The target is a secreted protein (Por secretion system target) from Lewinellaceae.

Target sequence: MKTCLSLLTLFLSVTLSASINPADLVVQADPTSKTLILRSISEFDADSKLQIVDRDGRVLHTAKLDSGSYLNARFQLAALPAGDYEIVLSDEMGRTVQPLTIGNTGIQADPALASRTFYPRVNLKESMLTITYLNTAQNEVAIRLADKNGKSVLNDRINSSPTLQRAYNLEQLPAGDYYVTVLVPREPAYTTSLSLK

Starting binder: MKIKIEKVKNSIIYKDENGKEVLRVRIYKEGDYLVRTYILKKDGEILEEIEILEKDVKKFNEKEIKEKAKELIEEVFK

This is the structural model for those sequences.
């Protein structure tokens, strides 16, 4: 009995250049005052957005940073309540998050708590769906394809690999709208829509 | 609140109804860079000083500057 496998898994070997970041951002938090300094080490290599966010997700500051620019910023945060905050630098590839704690007398920012998250890249060409993801934490990754009614059409689990690449032949699926979800532990689900001809 | 705008040689100055400076945007060239510095004040104290340098840009984008200035001023007068 031949399993009619309408979905083909294809591993595509793609060499990505070293992690594409908008720029290295230096965060200087003064533990004896409520002064925060943000500096880019180099020009931003992509259009980027800098945000300062409180623990409820409220955006306190936003700066649009065009590719080829530098940032030097100083913030006096004395008026902000003591508590936890985040500095978020994002571009089309993903986000870098630096936690920030405002205390009674100053600000603390531990670089070891910073994290970088990349968005999965999802591409559909004809009936070939490709997904690439920089899996820097080497977690198990789940890929789910669902139809417009939410019914699962495909579930795939990929073990730890620093660069994940999957290809699925969707030739046997009915034309219509579908949703791809990429699930990584401790990350928000990434969902995007597809339209099969 | 009404904001008065005053343009001087290398700056755009935003003042409140009492004539107090709320935001100063300094715009100048330094070598190959076009430099924009936003200095946001409240009660005479500088809250934010943001400097953006853009290489090989000939002219500042007045619309972009006005939009950023509005956002910064709104942080003070929520």
């Amino acid at each position: 009995m031949k399993t009619c496998l309408s979905l083909l898994t294809l591993f595509l070997s793609v060499t990505l250049s070293a992690s594409i970041n908008p720029a290295d951002l230096v965060v200087q938090a003064d533990p004896t005052s409520k002064t925060l300094i943000l500096r880019s080490i180099s020009e931003f290599d992509a259009d980027s957005k800098l945000q300062i966010v409180d623990r409820d997700g409220r955006v306190l500051h936003t700066a649009k940073l065009d590719s080829g620019s530098y940032l030097n910023a100083r913030f006096q945060l004395a008026a902000l309540p003591a508590g936890d905050y985040e500095i978020v630098l994002s571009d089309e590839m993903g986000r870098t998050v630096q936690p920030l704690t405002i205390g009674n007398t100053g600000i603390q920012a531990d670089p070891a708590l910073a994290s970088r998250t990349f968005y999965p890249r999802v591409n559909l060409k004809e009936s070939m769906l490709t997904i690439t993801y920089l899996n820097t934490a080497q977690n198990e990754v789940a890929i789910r394809l669902a139809d417009k009614n939410g019914k699962s059409v495909l579930n795939d689990r990929i073990n730890s690999s620093p660069t994940l690449q999957r290809a699925y032949n969707l030739e046997q699926l009915p034309a219509g709208d579908y949703y791809v979800t990429v699930l990584v532990p401790r990350e928000p689900a990434y969902t995007t829509s597809l339209s099969l001809k | 609140m009404k904001i008065k705008i005053e343009k001087v040689k290398n700056s755009i100055i935003y003042k409140d109804e009492n004539g107090k400076e709320v935001l100063r945007v300094r715009i100048y060239k330094e070598g190959d860079y076009l430099v924009r510095t936003y200095i946001l004040k409240k009660d005479g104290e500088i809250l934010e000083e943001i400097e953006i340098l853009e290489k090989d840009v000939k002219k500042f984008n007045e619309k972009e500057i006005k939009e950023k200035a509005k956002e910064l001023i709104e942080e003070v007068f929520k």

Every structure here is a computed model, and every binding outcome is a prediction rather than a measurement.

Trial 1. Weaker or stronger: the binder with E49->W/L53->I/K68->N?

Prediction: Weaker. Binder positions 49 and 53 lie on strand 5, and 68 on the helix. Neither this variant nor the start settles into a reliable pose, so contacts cannot explain the decline. The start remains the running best.

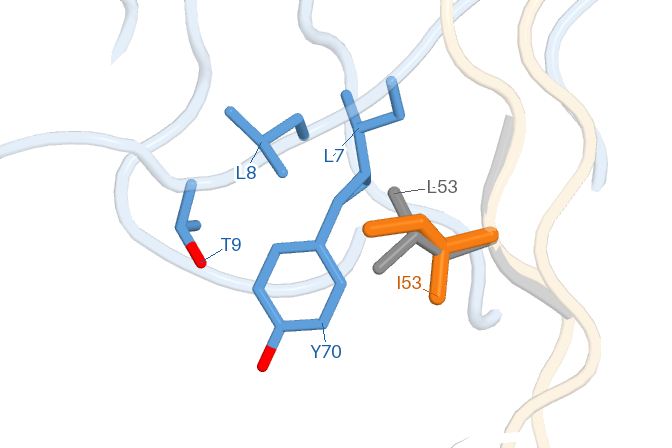
L53->I near target L7, L8, T9 and Y70, with the old binder laid onto the new pose; in close-ups the old side chain is gray, the new orange and the target's residues blue. Dashes in these pictures mark polar contacts in a single prediction; the discussion ignores those that don't recur across predictions.

Trial 2. Would L47->H/E48->I/E51->S leave the binder binding the target any differently from the running best?

Prediction: Yes, more weakly. These substitutions take a leucine and two negative charges from strand 5. The binder's placement stays uncertain, leaving no contact to blame, and the set is dropped.

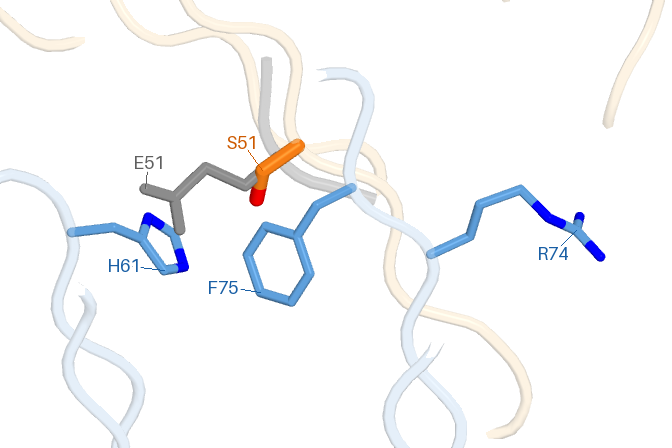
E51->S near target H61, R74 and F75, with the old binder laid onto the new pose.

Trial 3. How would you characterise the binding outcome of L47->A?

Prediction: Impaired binding. Alanine removes most of a hydrophobic side chain from strand 5. Without a trustworthy pose, we cannot tell whether that matters to the interface or to the binder's fold. L47 stays.

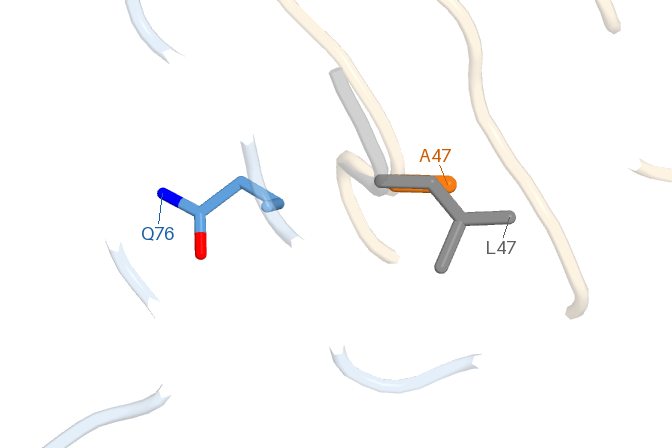
L47->A near target Q76, with the old binder laid onto the new pose.

Trial 4. Weaker or stronger: the binder with E48->H/E51->N/E75->M?

Prediction: Weaker. Glutamates disappear from strand 5 and the helix, yet no dependable complex emerges. The cause remains open, and the start is retained.

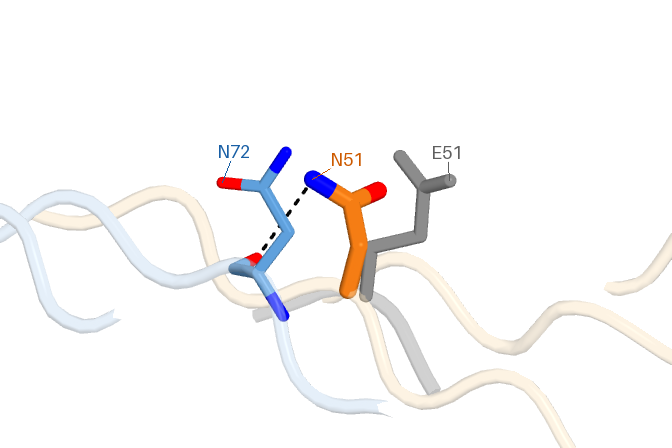
E51->N near target N72.

Trial 5. Would E64->K leave the binder binding the target any differently from the running best?

Prediction: Yes, more strongly. A credible pose now appears, with the new lysine on the binder's helix forming a salt bridge to target D66. The original glutamate would presumably repel that aspartate, so reversing the charge plausibly turns repulsion into attraction. This single substitution gives the new running best.

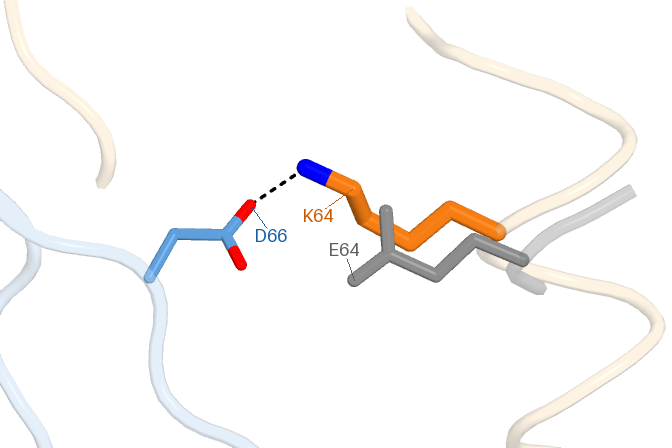
E64->K with target D66.

Trial 6. How would you characterise the binding outcome of E54->A/E71->M/E75->F?

Prediction: Impaired binding. In the running best, E54 on strand 5 sits near the like-charged target D66. On the helix, E71 grazes target T62, while E75 rests against target H61 and hydrogen bonds to it. With all three made hydrophobic, the pose becomes uncertain. Losing polar helix contacts may outweigh any relief near D66, and the set is discarded.

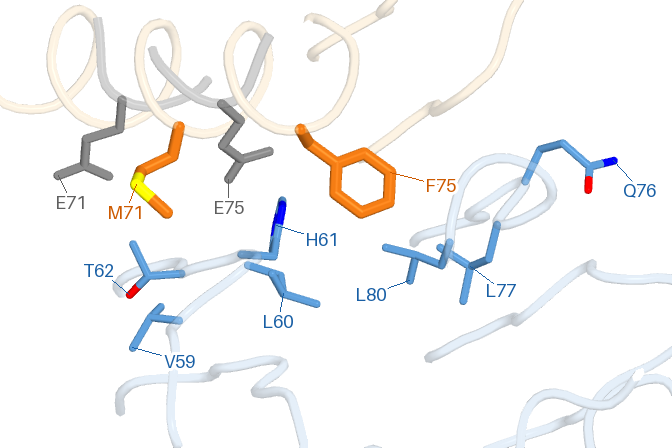
E75->F and E71->M near target V59, L60, H61, T62, Q76, L77 and L80.

Trial 7. Weaker or stronger: the binder with T37->S/E54->D?

Prediction: Stronger. Position 37, on strand 4, makes no lasting target contact either way. The shorter D54 remains near target D66 but adds a hydrogen bond to target S69. Elsewhere, binder K55 gains a salt bridge to target E43 and binder K68 a hydrogen bond to target H61, while binder E51 and E75 lose some packing. The new polar contacts may explain the gain, though neither substitution is tested alone. Both enter the running best.

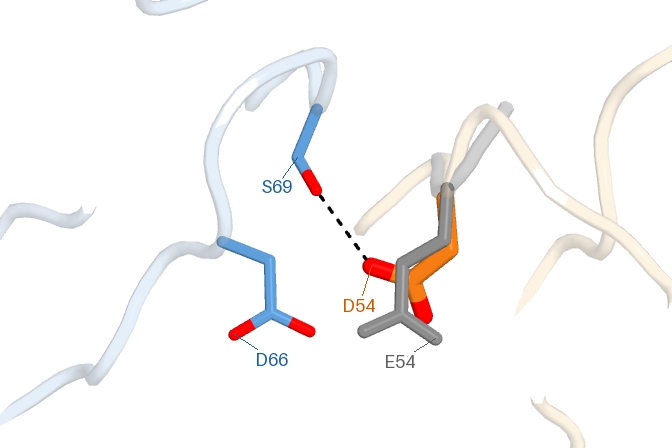
E54->D with target D66 and S69, with the old binder laid onto the new pose.

Trial 8. Would V22->I/L47->I/D54->R leave the binder binding the target any differently from the running best?

Prediction: Yes, much more weakly. Position 22, on strand 3, has no persistent target contact, and I47 keeps the backbone hydrogen bond to target Q76. R54 forms a salt bridge with target D66, but trades the hydrogen bond to target S69 for packing. Binder E75 gains contacts, whereas Y33 and K55 lose their bonds to target E43, and K68 its bond to target H61. A new salt bridge may not repay the disturbance around it. The set is dropped.

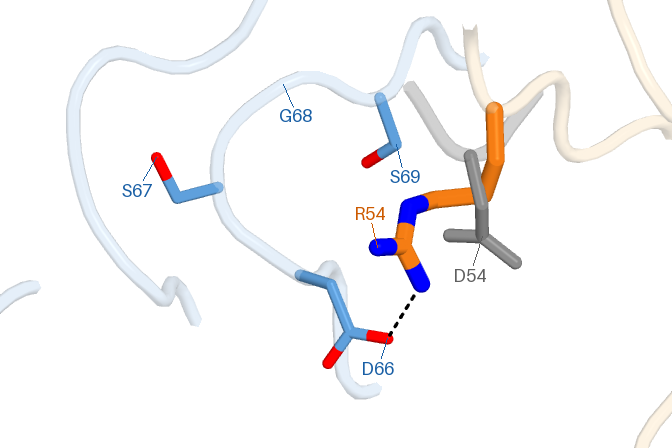
D54->R with target D66, S67, G68 and S69.

Trial 9. How would you characterise the binding outcome of I39->L/I50->K/E71->D?

Prediction: Severely impaired binding. Binder I39, on strand 4, has no regular target contact, and E71 only brushes target T62, but I50 on strand 5 nestles against target A73 and F75. The variant has no reliable pose. A charge on that hydrophobic patch is the likeliest cause, though it is not isolated. Nothing is carried forward.

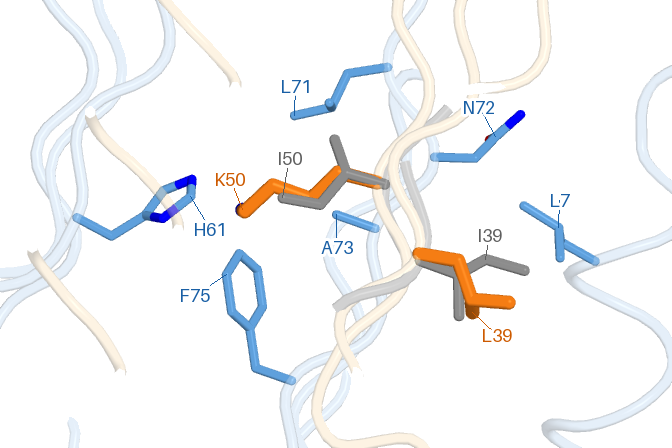
I50->K and I39->L near target L7, H61, L71, N72, A73 and F75, with the variant laid onto the earlier design's pose.

Trial 10. Weaker or stronger: the binder with E48->D/E49->Q?

Prediction: Weaker. Binder E48 lies against target F75, and E49 holds target R74 through backbone hydrogen bonding and a salt bridge. In the variant the pose shifts: D48 leaves F75 and takes over the salt bridge, while Q49 keeps the backbone bond and leans on target A73. Moving the charge along the strand seems a poor exchange for the original fit. Both glutamates stay.

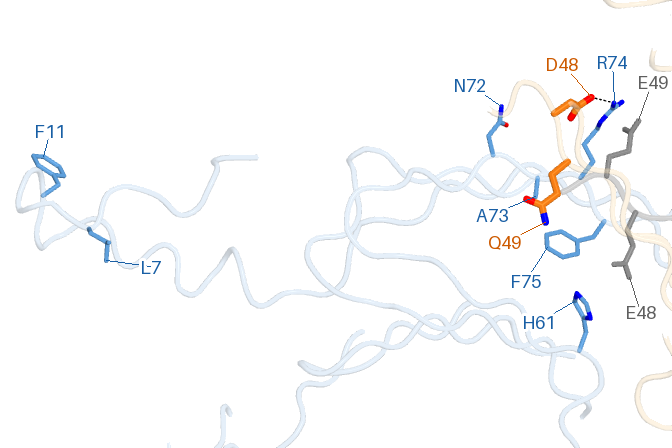
E49->Q and E48->D near target L7, F11, H61, N72, A73, R74 and F75.

Trial 11. Would Y28->W/L47->Y/E48->Q leave the binder binding the target any differently from the running best?

Prediction: Yes, much more weakly. Binder Y28, on strand 3, makes no consistent target contact, while L47 bonds to the backbone of target Q76 and E48 packs against target F75. Afterwards the binder cannot be placed with confidence. Larger rings might disturb the sheet, or the lost charge might matter; the trial cannot separate these. The running best stands.

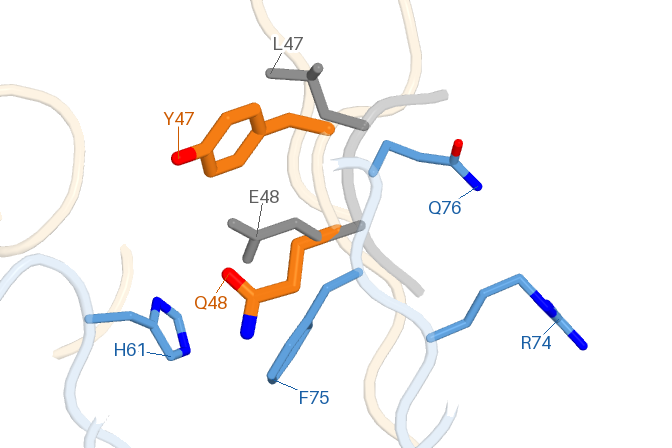
E48->Q and L47->Y near target H61, R74, F75 and Q76.

Trial 12. How would you characterise the binding outcome of L53->F?

Prediction: Essentially unchanged binding. Leucine and phenylalanine both lie against target Y70 and hydrogen bond with its backbone, and binder E49 adds packing against target R74. Either hydrophobic side chain apparently covers the tyrosine adequately. L53 is retained.

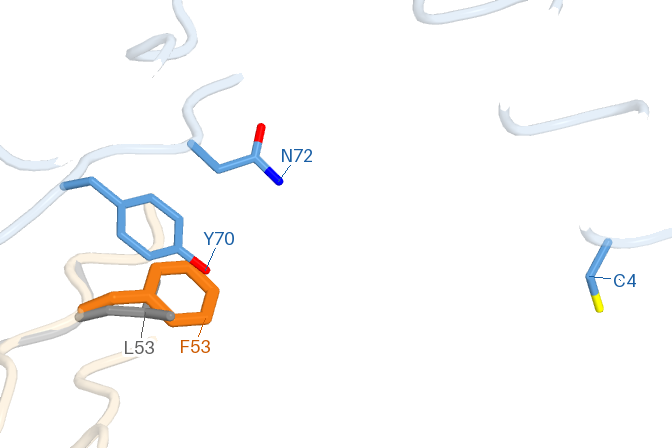
L53->F near target C4, Y70 and N72.

Trial 13. Weaker or stronger: the binder with K68->Q/E75->Q?

Prediction: Weaker. Binder K68 hydrogen bonds to target H61 and the backbone of T62. Q68 gives up H61, keeps T62, reaches the backbone of target K64 and touches target A63. Binder Q75 preserves the glutamate's hydrogen bond to H61 and adds packing against target L60 and H61. These contacts do not clearly explain the decline, and the pair is dropped.

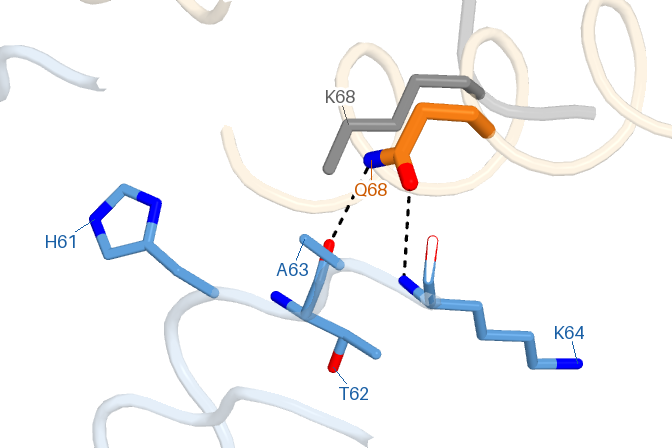
K68->Q with target H61, T62, A63 and K64.

Trial 14. Would L47->I/K68->Q/L72->Q leave the binder binding the target any differently from the running best?

Prediction: Yes, more strongly. I47 keeps the backbone bond to target Q76. Q68 again exchanges target H61 for the backbone of target K64 while holding T62, and helix position 72 shifts its faint contact from H61 to T62. Binder E48 now packs against target H61, E51 against N72, and I50 against A63 instead of A73, although binder Y33 and E75 lose hydrogen bonds.

A better-seated strand 5 may be the reason. L47->I and K68->Q each appeared in a losing set, so their company seems to matter, and no substitution earns the credit alone. All three join the running best.

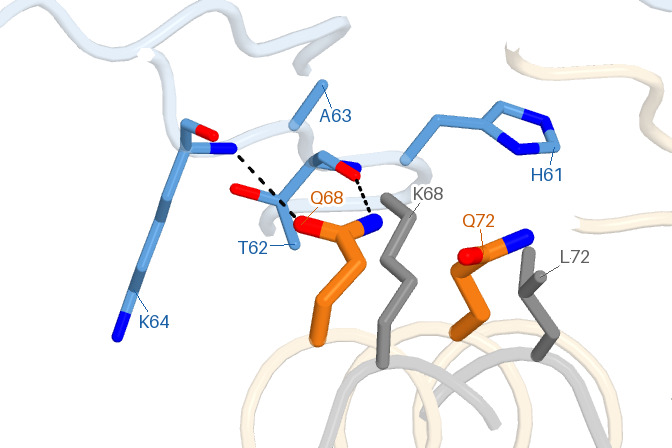
K68->Q and L72->Q near target H61, T62, A63 and K64.

Trial 15. How would you characterise the binding outcome of E49->A?

Prediction: Severely impaired binding. Binder E49 hydrogen bonds with the backbone of target R74 and packs against that residue; with alanine, the pose is no longer dependable. Alanine can still make backbone bonds, so the loss points to the glutamate's side chain, probably its length and its negative charge beside the arginine. E49 stays.

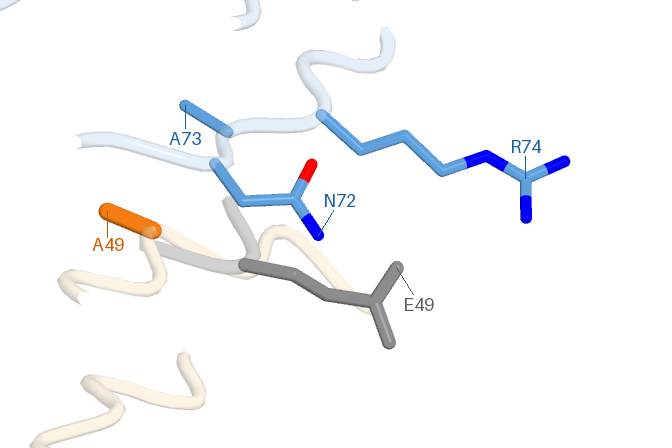
E49->A near target N72, A73 and R74, with the variant laid onto the earlier design's pose.

Trial 16. Weaker or stronger: the binder with I50->G/L53->Y/E71->Q?

Prediction: Much weaker. Y53 preserves the leucine's contacts with target Y70. G50, however, loses the packing against target A63 and F75 and only skims N72 and A73. Binder Q71 gives up the glutamate's packing against target T62 and its salt bridge to target K64. Binder E48, E51 and Q68 also lose contacts, while K55 gains one with target E43. The changes at 50 and 71 are both plausible causes, and the set is dropped.

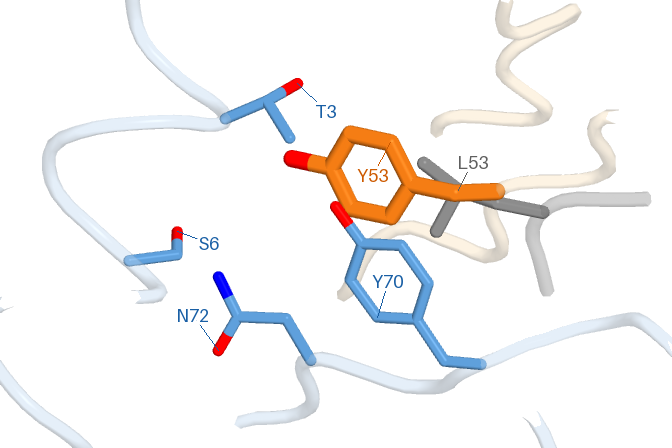
L53->Y near target T3, S6, Y70 and N72.

The overall best is the design from trial 14, carrying T37->S/L47->I/E54->D/E64->K/K68->Q/L72->Q. It has a confidently modelled interface and is predicted to bind far better than the start.

Final binder: MKIKIEKVKNSIIYKDENGKEVLRVRIYKEGDYLVRSYILKKDGEIIEEIEILDKDVKKFNEKKIKEQAKEQIEEVFK

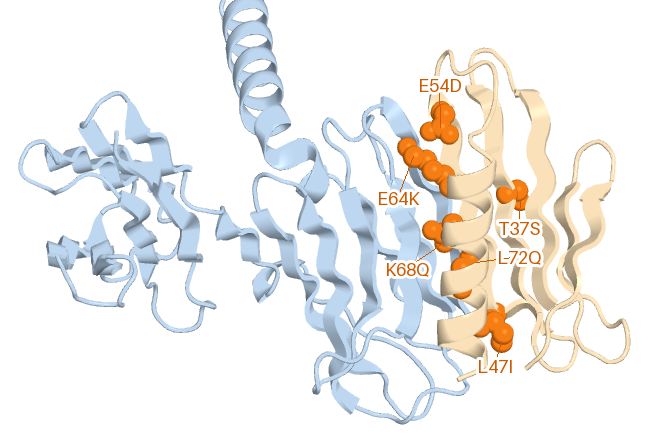
The whole final complex, with the target pale blue, the binder pale orange and side chains that differ from the start as orange spheres.

What, then, does this target want? The predictions favor a binder strand paired with its own, with binder positions 47, 49, 51 and 53 bonded to the backbone of target Q76, R74, N72 and Y70. Along that strand they favor glutamate at 48 against target H61 and F75, glutamate at 49 beside R74, isoleucine at 50 over A63 and F75, isoleucine at 52 against L65, leucine or phenylalanine at 53 on Y70, and a short aspartate at 54 reaching S69.

On the helix, they favor lysine at 64 facing target D66, a hydrogen bond donor at 68 for the backbone around target T62, and glutamate at 71 facing target K64. The clearest things to avoid are glutamate at binder position 64 and alanine at 49, since each is compared in isolation. More tentatively, because other substitutions accompany them, the predictions disfavor lysine or glycine at 50, arginine at 54, and replacing the glutamates at 48, 71 and 75.